# Designing a minibinder against Tail protein

The target is Tail protein: MRDDKAREVIGEALVAGLKAAGITIDIAQEGYPYKGAANKPYLEVSFSVESTSSQSLGDAGNRSFVRDGVFHVNVYTPFTAGSSAMTAHIYALAVRDIFEGKHFDKDLWFWECKASPAGSNGNYNVAYANCAFRFQEIK

The starting binder is: HLTAEERARAEAERRARAIAARLGATSEIIGSRVDPLPNGRSRASYNVLFETDVIAYMRISVEFDPDDN

Structure prediction before any mutation:
């Protein structure tokens, strides 16, 4: 699968996993303005592709390229009463649990999944989750 | 006849509909841009709003040859 497909698979799994956990939260994407209400919890997702470990076999169309990346989820929960029952850390743990130890489509797997509180920023509690992932592209 | 860019959008729409069906969601493309790549190809990037019990923004990208019309 290509880098853009891997990101789509991860994004879909995040939405499906949060729904399965009974978590209703808006998911913003890095690089696009989030237009949600100021007192609502939200996530912000970002991706980086760190390196390529290639395996080459002769002809085009039969070469395996193994790529490594990290995705990062910031969780923002406001201090207001709308978020008092759950903390940003609980949501970050739910994100970690979606991906920890998982293999999707045999060509995409995750490791070193982490979740941590990250203090506060303005009117929000902050936490994060991140996971290393690896995927394979044949070309 | 569809242009290369129109085919790229159609592909992004197919992928968005497939994701929406699996999520039990609606989908809408809410923004797009085309960026040139170093090899003379282009990348179309689409911001897609998926809505179910959660609201999620996701990016779908398609590479295409702008001269393959």

Every structure and every effect on binding described here comes from computation, not from an experiment.

## The binder's helix and its pairing strand

Trial 1. Is the L23M, E63A variant a poorer binder than the starting design?

Result: Yes, it is predicted to be far poorer. Binder L23, in helix 1, rests against target E12, V15 and A16, while binder E63, in strand 3, forms a salt bridge with target R2. Alanine cannot keep that bridge, and methionine is more flexible than leucine. Either could matter, but the variant has no reliable pose to inspect. The start remains the working design.

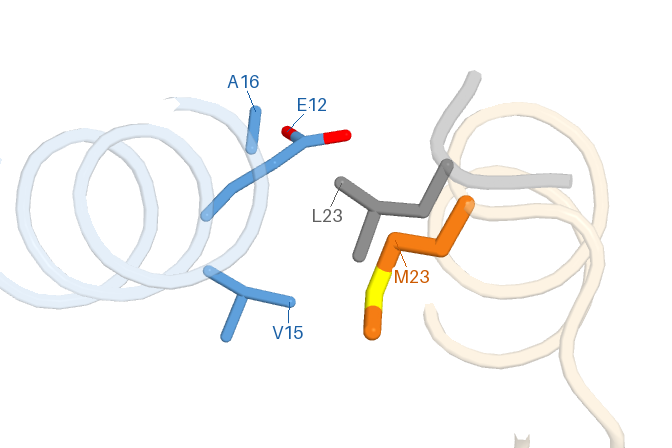
L23M near target E12, V15 and A16, with the old side chain gray, the new one orange and target residues blue. Each close-up shows one of several predicted models, with close polar atoms joined by dashes; a bond that most other predictions lack is treated as absent in the text.

Trial 2. Do R15L and I55V together hurt or help binding?

Result: They hurt predicted binding greatly. Binder R15 forms salt bridges with D4 and E8 on the target's acidic helix, which leucine cannot do. Binder I55 pairs with target I27 through the backbone, a bond valine could in principle keep. The lost charge is thus the likelier cause, though the variant cannot be placed with confidence.

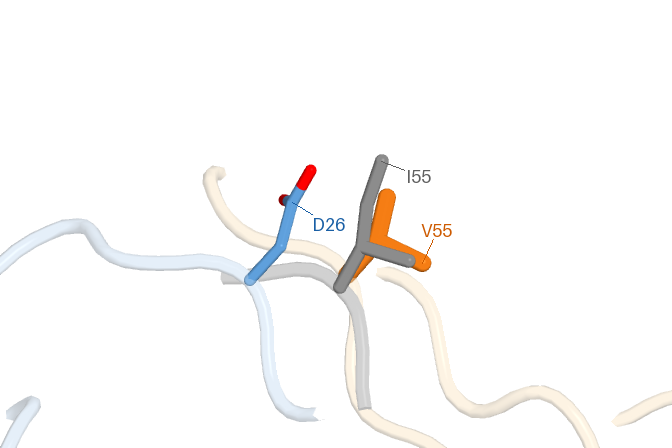
I55V beside target D26, with the variant laid onto the earlier design's pose.

Trial 3. What verdict would you give R22N, D53T and I55V?

Result: Unfavourable; predicted binding falls steeply, and no dependable pose emerges. Binder R22 has a salt bridge with target E12, for which short, neutral asparagine is a poor substitute. Binder D53 only grazes target K19 and T24, so the R22 change looks more suspect, although the recurring I55V may contribute.

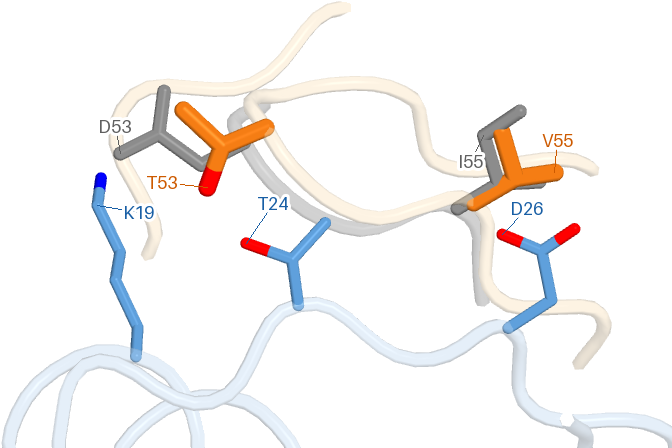
I55V and D53T with target K19, T24 and D26.

Trial 4. Should you expect R15N, T52N and I55V to boost binding?

Result: No, expect a large decline. Binder R15 again loses the charge that suits target D4 and E8, and the loop residue T52, hydrogen-bonded to target K19, is replaced too. The new contacts are too uncertain to read. I55V never appears alone, so its own effect is unknown.

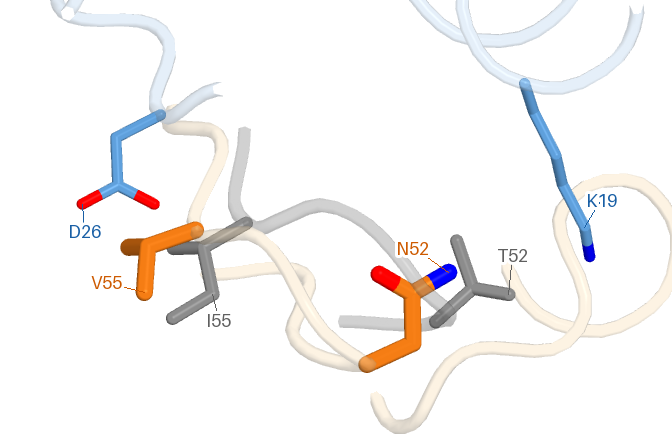
I55V and T52N with target K19 and D26.

## The binder's sheet and the target loop around Y32

Trial 5. Is the I30V, N47F, Y57I variant a poorer binder than the working design?

Result: No, it is predicted to bind far better. Binder I30 has no steady contact, whereas V30 lies against target Y32 and makes a backbone hydrogen bond to it. Binder F47 gives up asparagine's hydrogen bond to Y32 but covers target Q29, G31 and Y32. Binder I57 keeps the backbone pairing with target I27 and adds packing on Q29 and Y32.

The three side chains appear to form a nonpolar cradle for the target loop, where glycine leaves room for a ring to come close. None can be credited alone, and all three enter the working design.

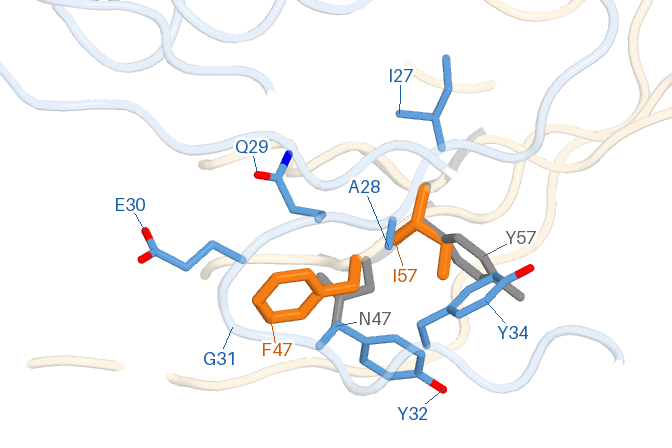
Y57I and N47F with target I27, A28, Q29, E30, G31, Y32 and Y34.

Trial 6. Say whether F47L with A56F hurts or helps binding.

Result: The pair hurts badly in the prediction. Binder L47 touches target Y32 but no longer Q29 or G31. Binder F56 adds target V15 to alanine's contact with I27, and binder V54 gains target D26. Meanwhile, binder V30 loses its hydrogen bond to Y32, and binder R22 and R59 stop packing against target E12 and Q29, respectively. Poorer coverage of the loop plausibly outweighs the gains.

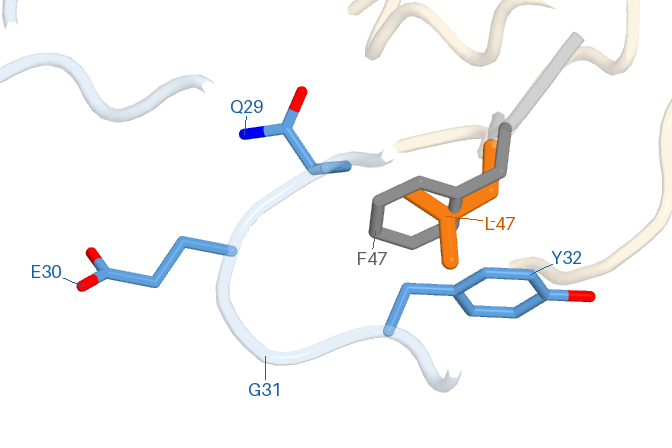
F47L with target Q29, E30, G31 and Y32.

## The target's helix and the neighbouring strand

Trial 7. How would you judge R22E and S61E for binding?

Result: Unfavourable; computed binding drops sharply. Binder E22 still lies against target E12, but a salt bridge has become a meeting of like charges. Binder S61, which only brushes target D4 and E8, becomes a glutamate that bridges to target R7. That new pair apparently cannot pay for adding negative charge opposite a largely acidic helix.

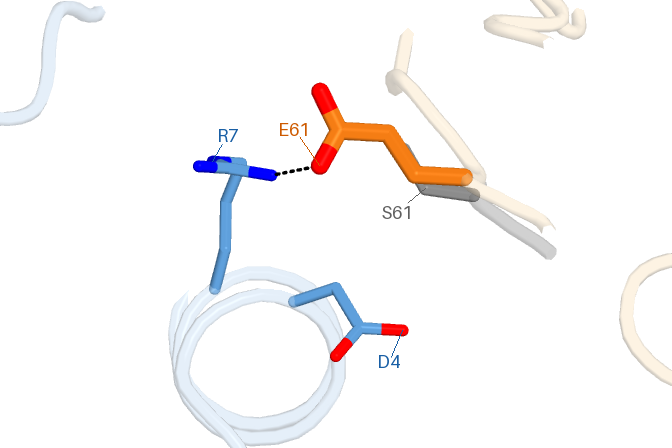
S61E with target D4 and R7.

Trial 8. Is a boost likely from R15H, D53T and I57Q?

Result: No, a steep decline is predicted. Binder H15 offers target E8 a hydrogen bond in place of a salt bridge, and T53, like D53, scarcely meets target T24. Binder Q57 keeps its pairing with target I27, touches A28 and hydrogen-bonds to the backbone of Q29 and P33, but gives up packing on Q29 and Y32. Binder F47 also loses target Q29 and G31, and binder R59 loses Q29. The added polar bonds seem a poor trade for close packing.

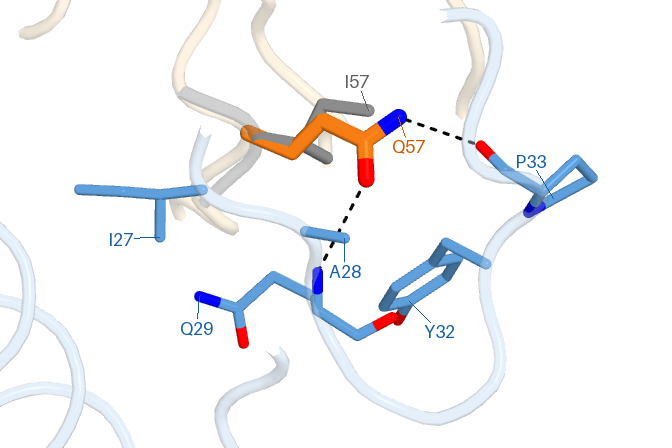
I57Q with target I27, A28, Q29, Y32 and P33.

Trial 9. Do R22Y, R59P and E63Q make a poorer binder than the working design?

Result: Yes, a much poorer one by prediction, with no trustworthy pose. Binder R22 and E63 lose the charges that pair with target E12 and R2. Binder R59, which leans on target Q29, becomes a proline, whose ring and missing backbone NH could distort strand 3.

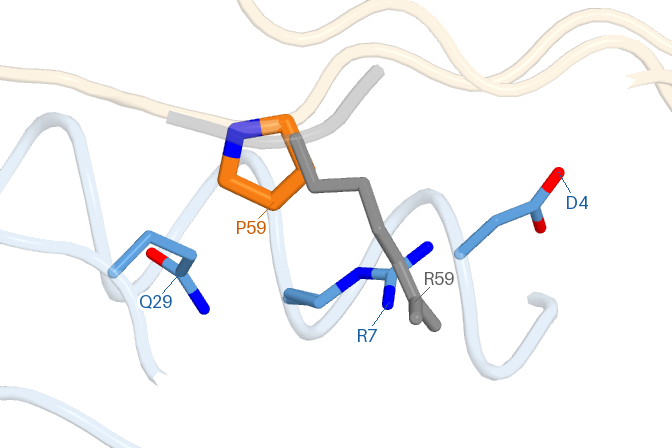
R59P with target D4, R7 and Q29.

Trial 10. Do L23M and V30Y help or hurt?

Result: They hurt modelled binding severely and leave the binder's placement uncertain. Tyrosine may be too bulky for the spot where binder V30 meets target Y32. Methionine again replaces binder L23 against target E12, V15 and A16, but as in trial 1 a second change clouds its role.

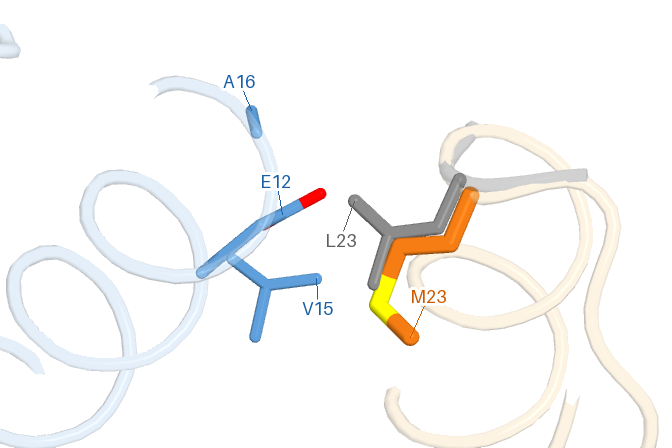
L23M with target E12, V15 and A16.

Trial 11. What is your verdict on R15Y, L23F and A56Y?

Result: Unfavourable; predicted binding goes far down. Binder R15 can no longer form its salt bridge to target E8. Rings also replace binder L23, on the target helix, and binder A56, on target I27. Crowding is possible, but without a credible pose it remains a guess.

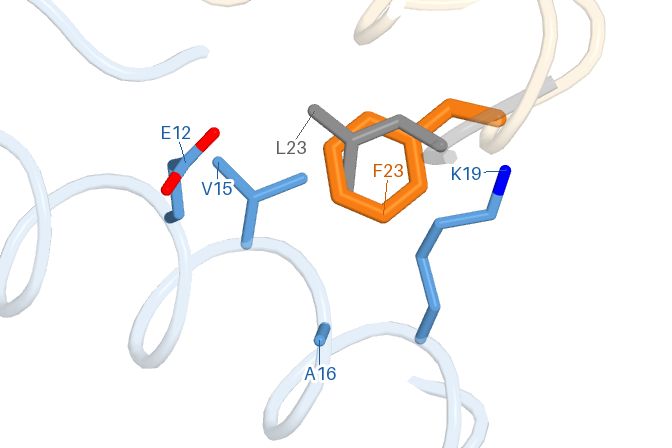
L23F with target E12, V15, A16 and K19.

Trial 12. Should you expect V54H and I57H to strengthen binding?

Result: No, expect a large loss. Binder H54 keeps valine's contacts with target T24 and I25 and adds D26. Binder H57 keeps those with target I27, Q29 and Y32, while binder F47 slips off target G31. These contacts do not explain so large a fall; histidine may simply be too polar or the wrong shape.

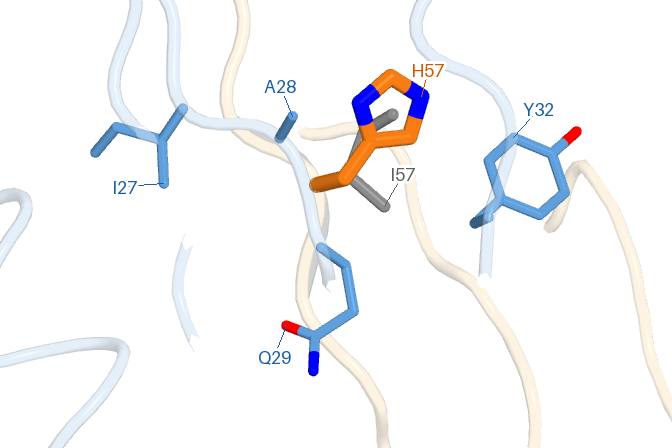
I57H with target I27, A28, Q29 and Y32.

Trial 13. Is the L23R, S61E variant a poorer binder than the working design?

Result: Yes, it is computed to be far poorer, and its pose is unresolved. Although target E12 is nearby, arginine at binder position 23 also brings charge to nonpolar target V15 and A16. Replacing the lightly engaged binder S61 again puts an acid near target D4 and E8. Either mismatch could contribute.

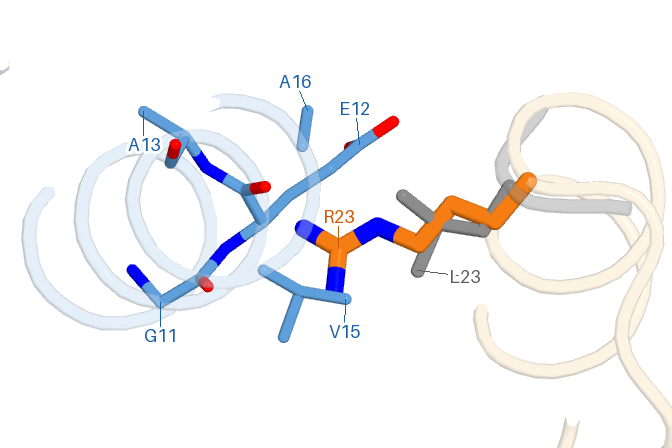
L23R with target G11, E12, A13, V15 and A16, with the variant overlaid on the earlier design's pose.

## The binder's sheet and the target's N-terminus

Trial 14. Say whether R43Y with F47L helps or hurts.

Result: It hurts predicted binding heavily. Binder Y43 removes a positive charge beside target R2, though it hardly reaches R2 or D4. Binder L47 again holds only target Y32, and binder M58 and R59 lose their packing on target E12 and Q29. The resemblance to trial 6 suggests that leucine cannot replace the broad ring.

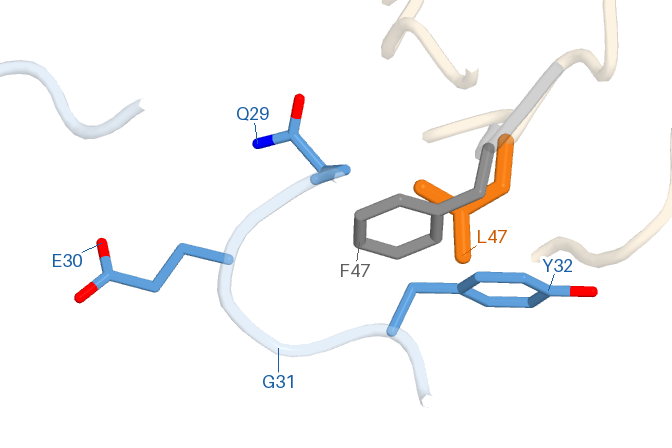
F47L with target Q29, E30, G31 and Y32.

Trial 15. What verdict do F47N and E63P earn?

Result: Unfavourable; modelled binding is much weaker. Back to asparagine, binder position 47 keeps target Y32 but loses Q29 and G31, and binder R59 also leaves Q29. Binder P63 touches target R2 without glutamate's salt bridge. Both the smaller contact surface and the lost charge probably count.

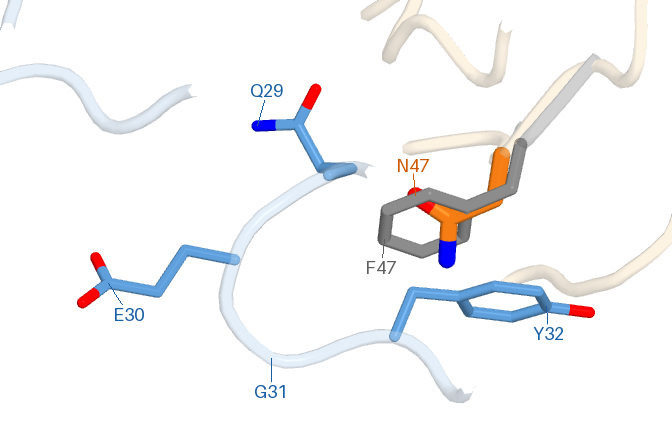
F47N with target Q29, E30, G31 and Y32.

## The binder loop leading into strand 3

Trial 16. Would you expect a boost from V30P and V54G?

Result: No, expect a major decline, with no convincing pose. Glycine removes the side chain that binder V54 sets against target T24 and I25, and may loosen the loop. Proline could disturb strand 1 where binder V30 packs and hydrogen-bonds with target Y32.

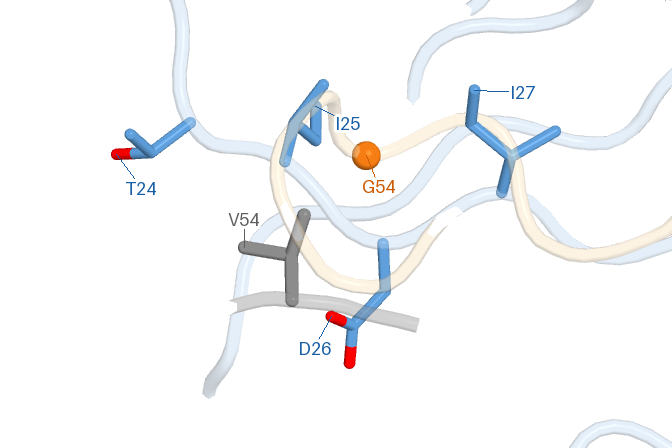
V54G with target T24, I25, D26 and I27, with the variant superimposed on the earlier design's pose.

Trial 17. Is the T52M, A56F variant a poorer binder than the working design?

Result: No, it is predicted to bind better, and both changes are kept. Binder T52 has no steady contact in the working design, but M52 reaches target V15. Binder F56 spans target G11, V15 and I27, where alanine meets only I27. Binder L23 loses target A16 and binder M58 loses target E12, yet filling the nonpolar space between the target's helix and strand appears to be worth more.

A56F also appears in trial 6. That points to F47L as the liability there, though it does not separate F56 from M52 here.

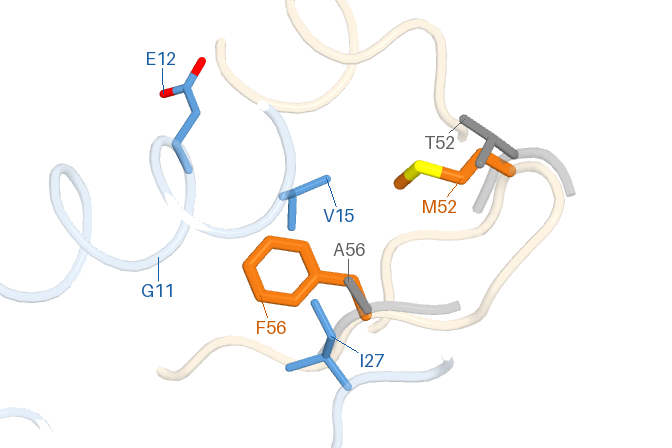
A56F and T52M with target G11, E12, V15 and I27.

Trial 18. Do V54I and R59M hurt or help binding?

Result: They help predicted binding, and both are carried forward. Binder I54 keeps target T24 and I25 with a slightly larger branched side chain. Binder M59 still lies against target Q29 but no longer puts a positive charge near target R7. Elsewhere, binder I55 gains packing on target D26, and binder R22 loses packing on target E12 while keeping its salt bridge. Less repulsion and a snugger loop are both plausible causes.

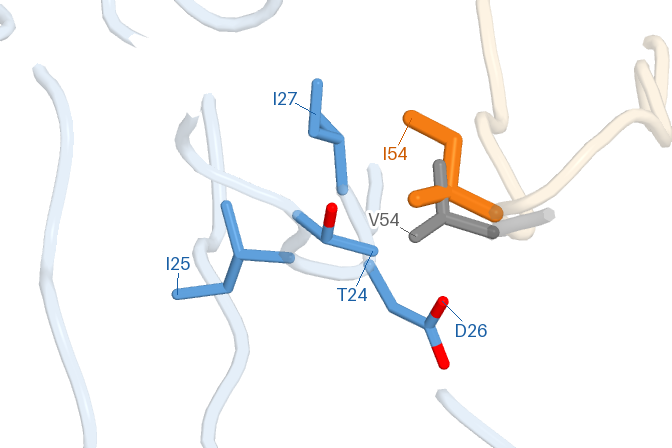
V54I with target T24, I25, D26 and I27.

## The whole interface

The best design comes from trial 18. It carries I30V, N47F, T52M, V54I, A56F, Y57I and R59M, and is predicted to bind far better than the start, with a confidently modelled interface.

Its sequence is: HLTAEERARAEAERRARAIAARLGATSEIVGSRVDPLPNGRSRASYFVLFEMDIIFIMMISVEFDPDDN

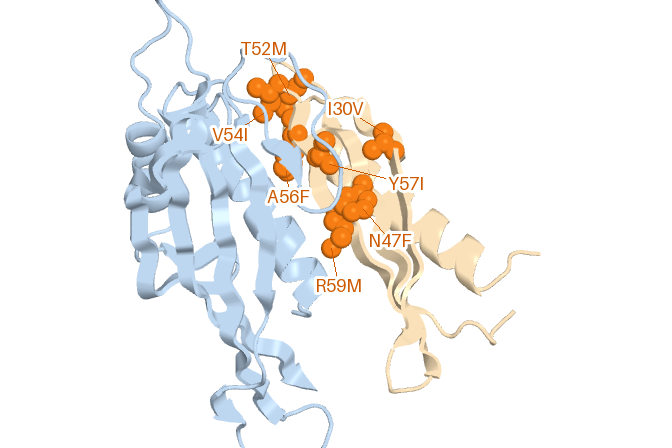
The final complex, with the target pale blue, the binder pale orange and side chains that differ from the start as orange spheres.

The predictions favour a binder strand that pairs with target I27 through the backbone of positions 55 and 57, with nonpolar packing on both sides. Toward target Q29, G31 and Y32, they favour a ring at binder position 47, branched aliphatic residues at 30 and 57, and an uncharged methionine at 59. Toward target G11, V15 and I27, they favour binder M52 and F56 together, with I54 covering target T24 and I25.

Along the target helix, binder I19, L23, M58 and I60 supply packing. The favoured charges are complementary: binder R15 and R22 face target D4, E8 and E12, and binder E63 faces target R2.

Because every trial combines changes, the warnings are inferences. The predictions disfavour removing those salt bridges, adding acids opposite the acidic helix, replacing binder L23, shrinking F47, making position 57 polar, stripping the side chain from position 54, or putting proline in the binder's strands.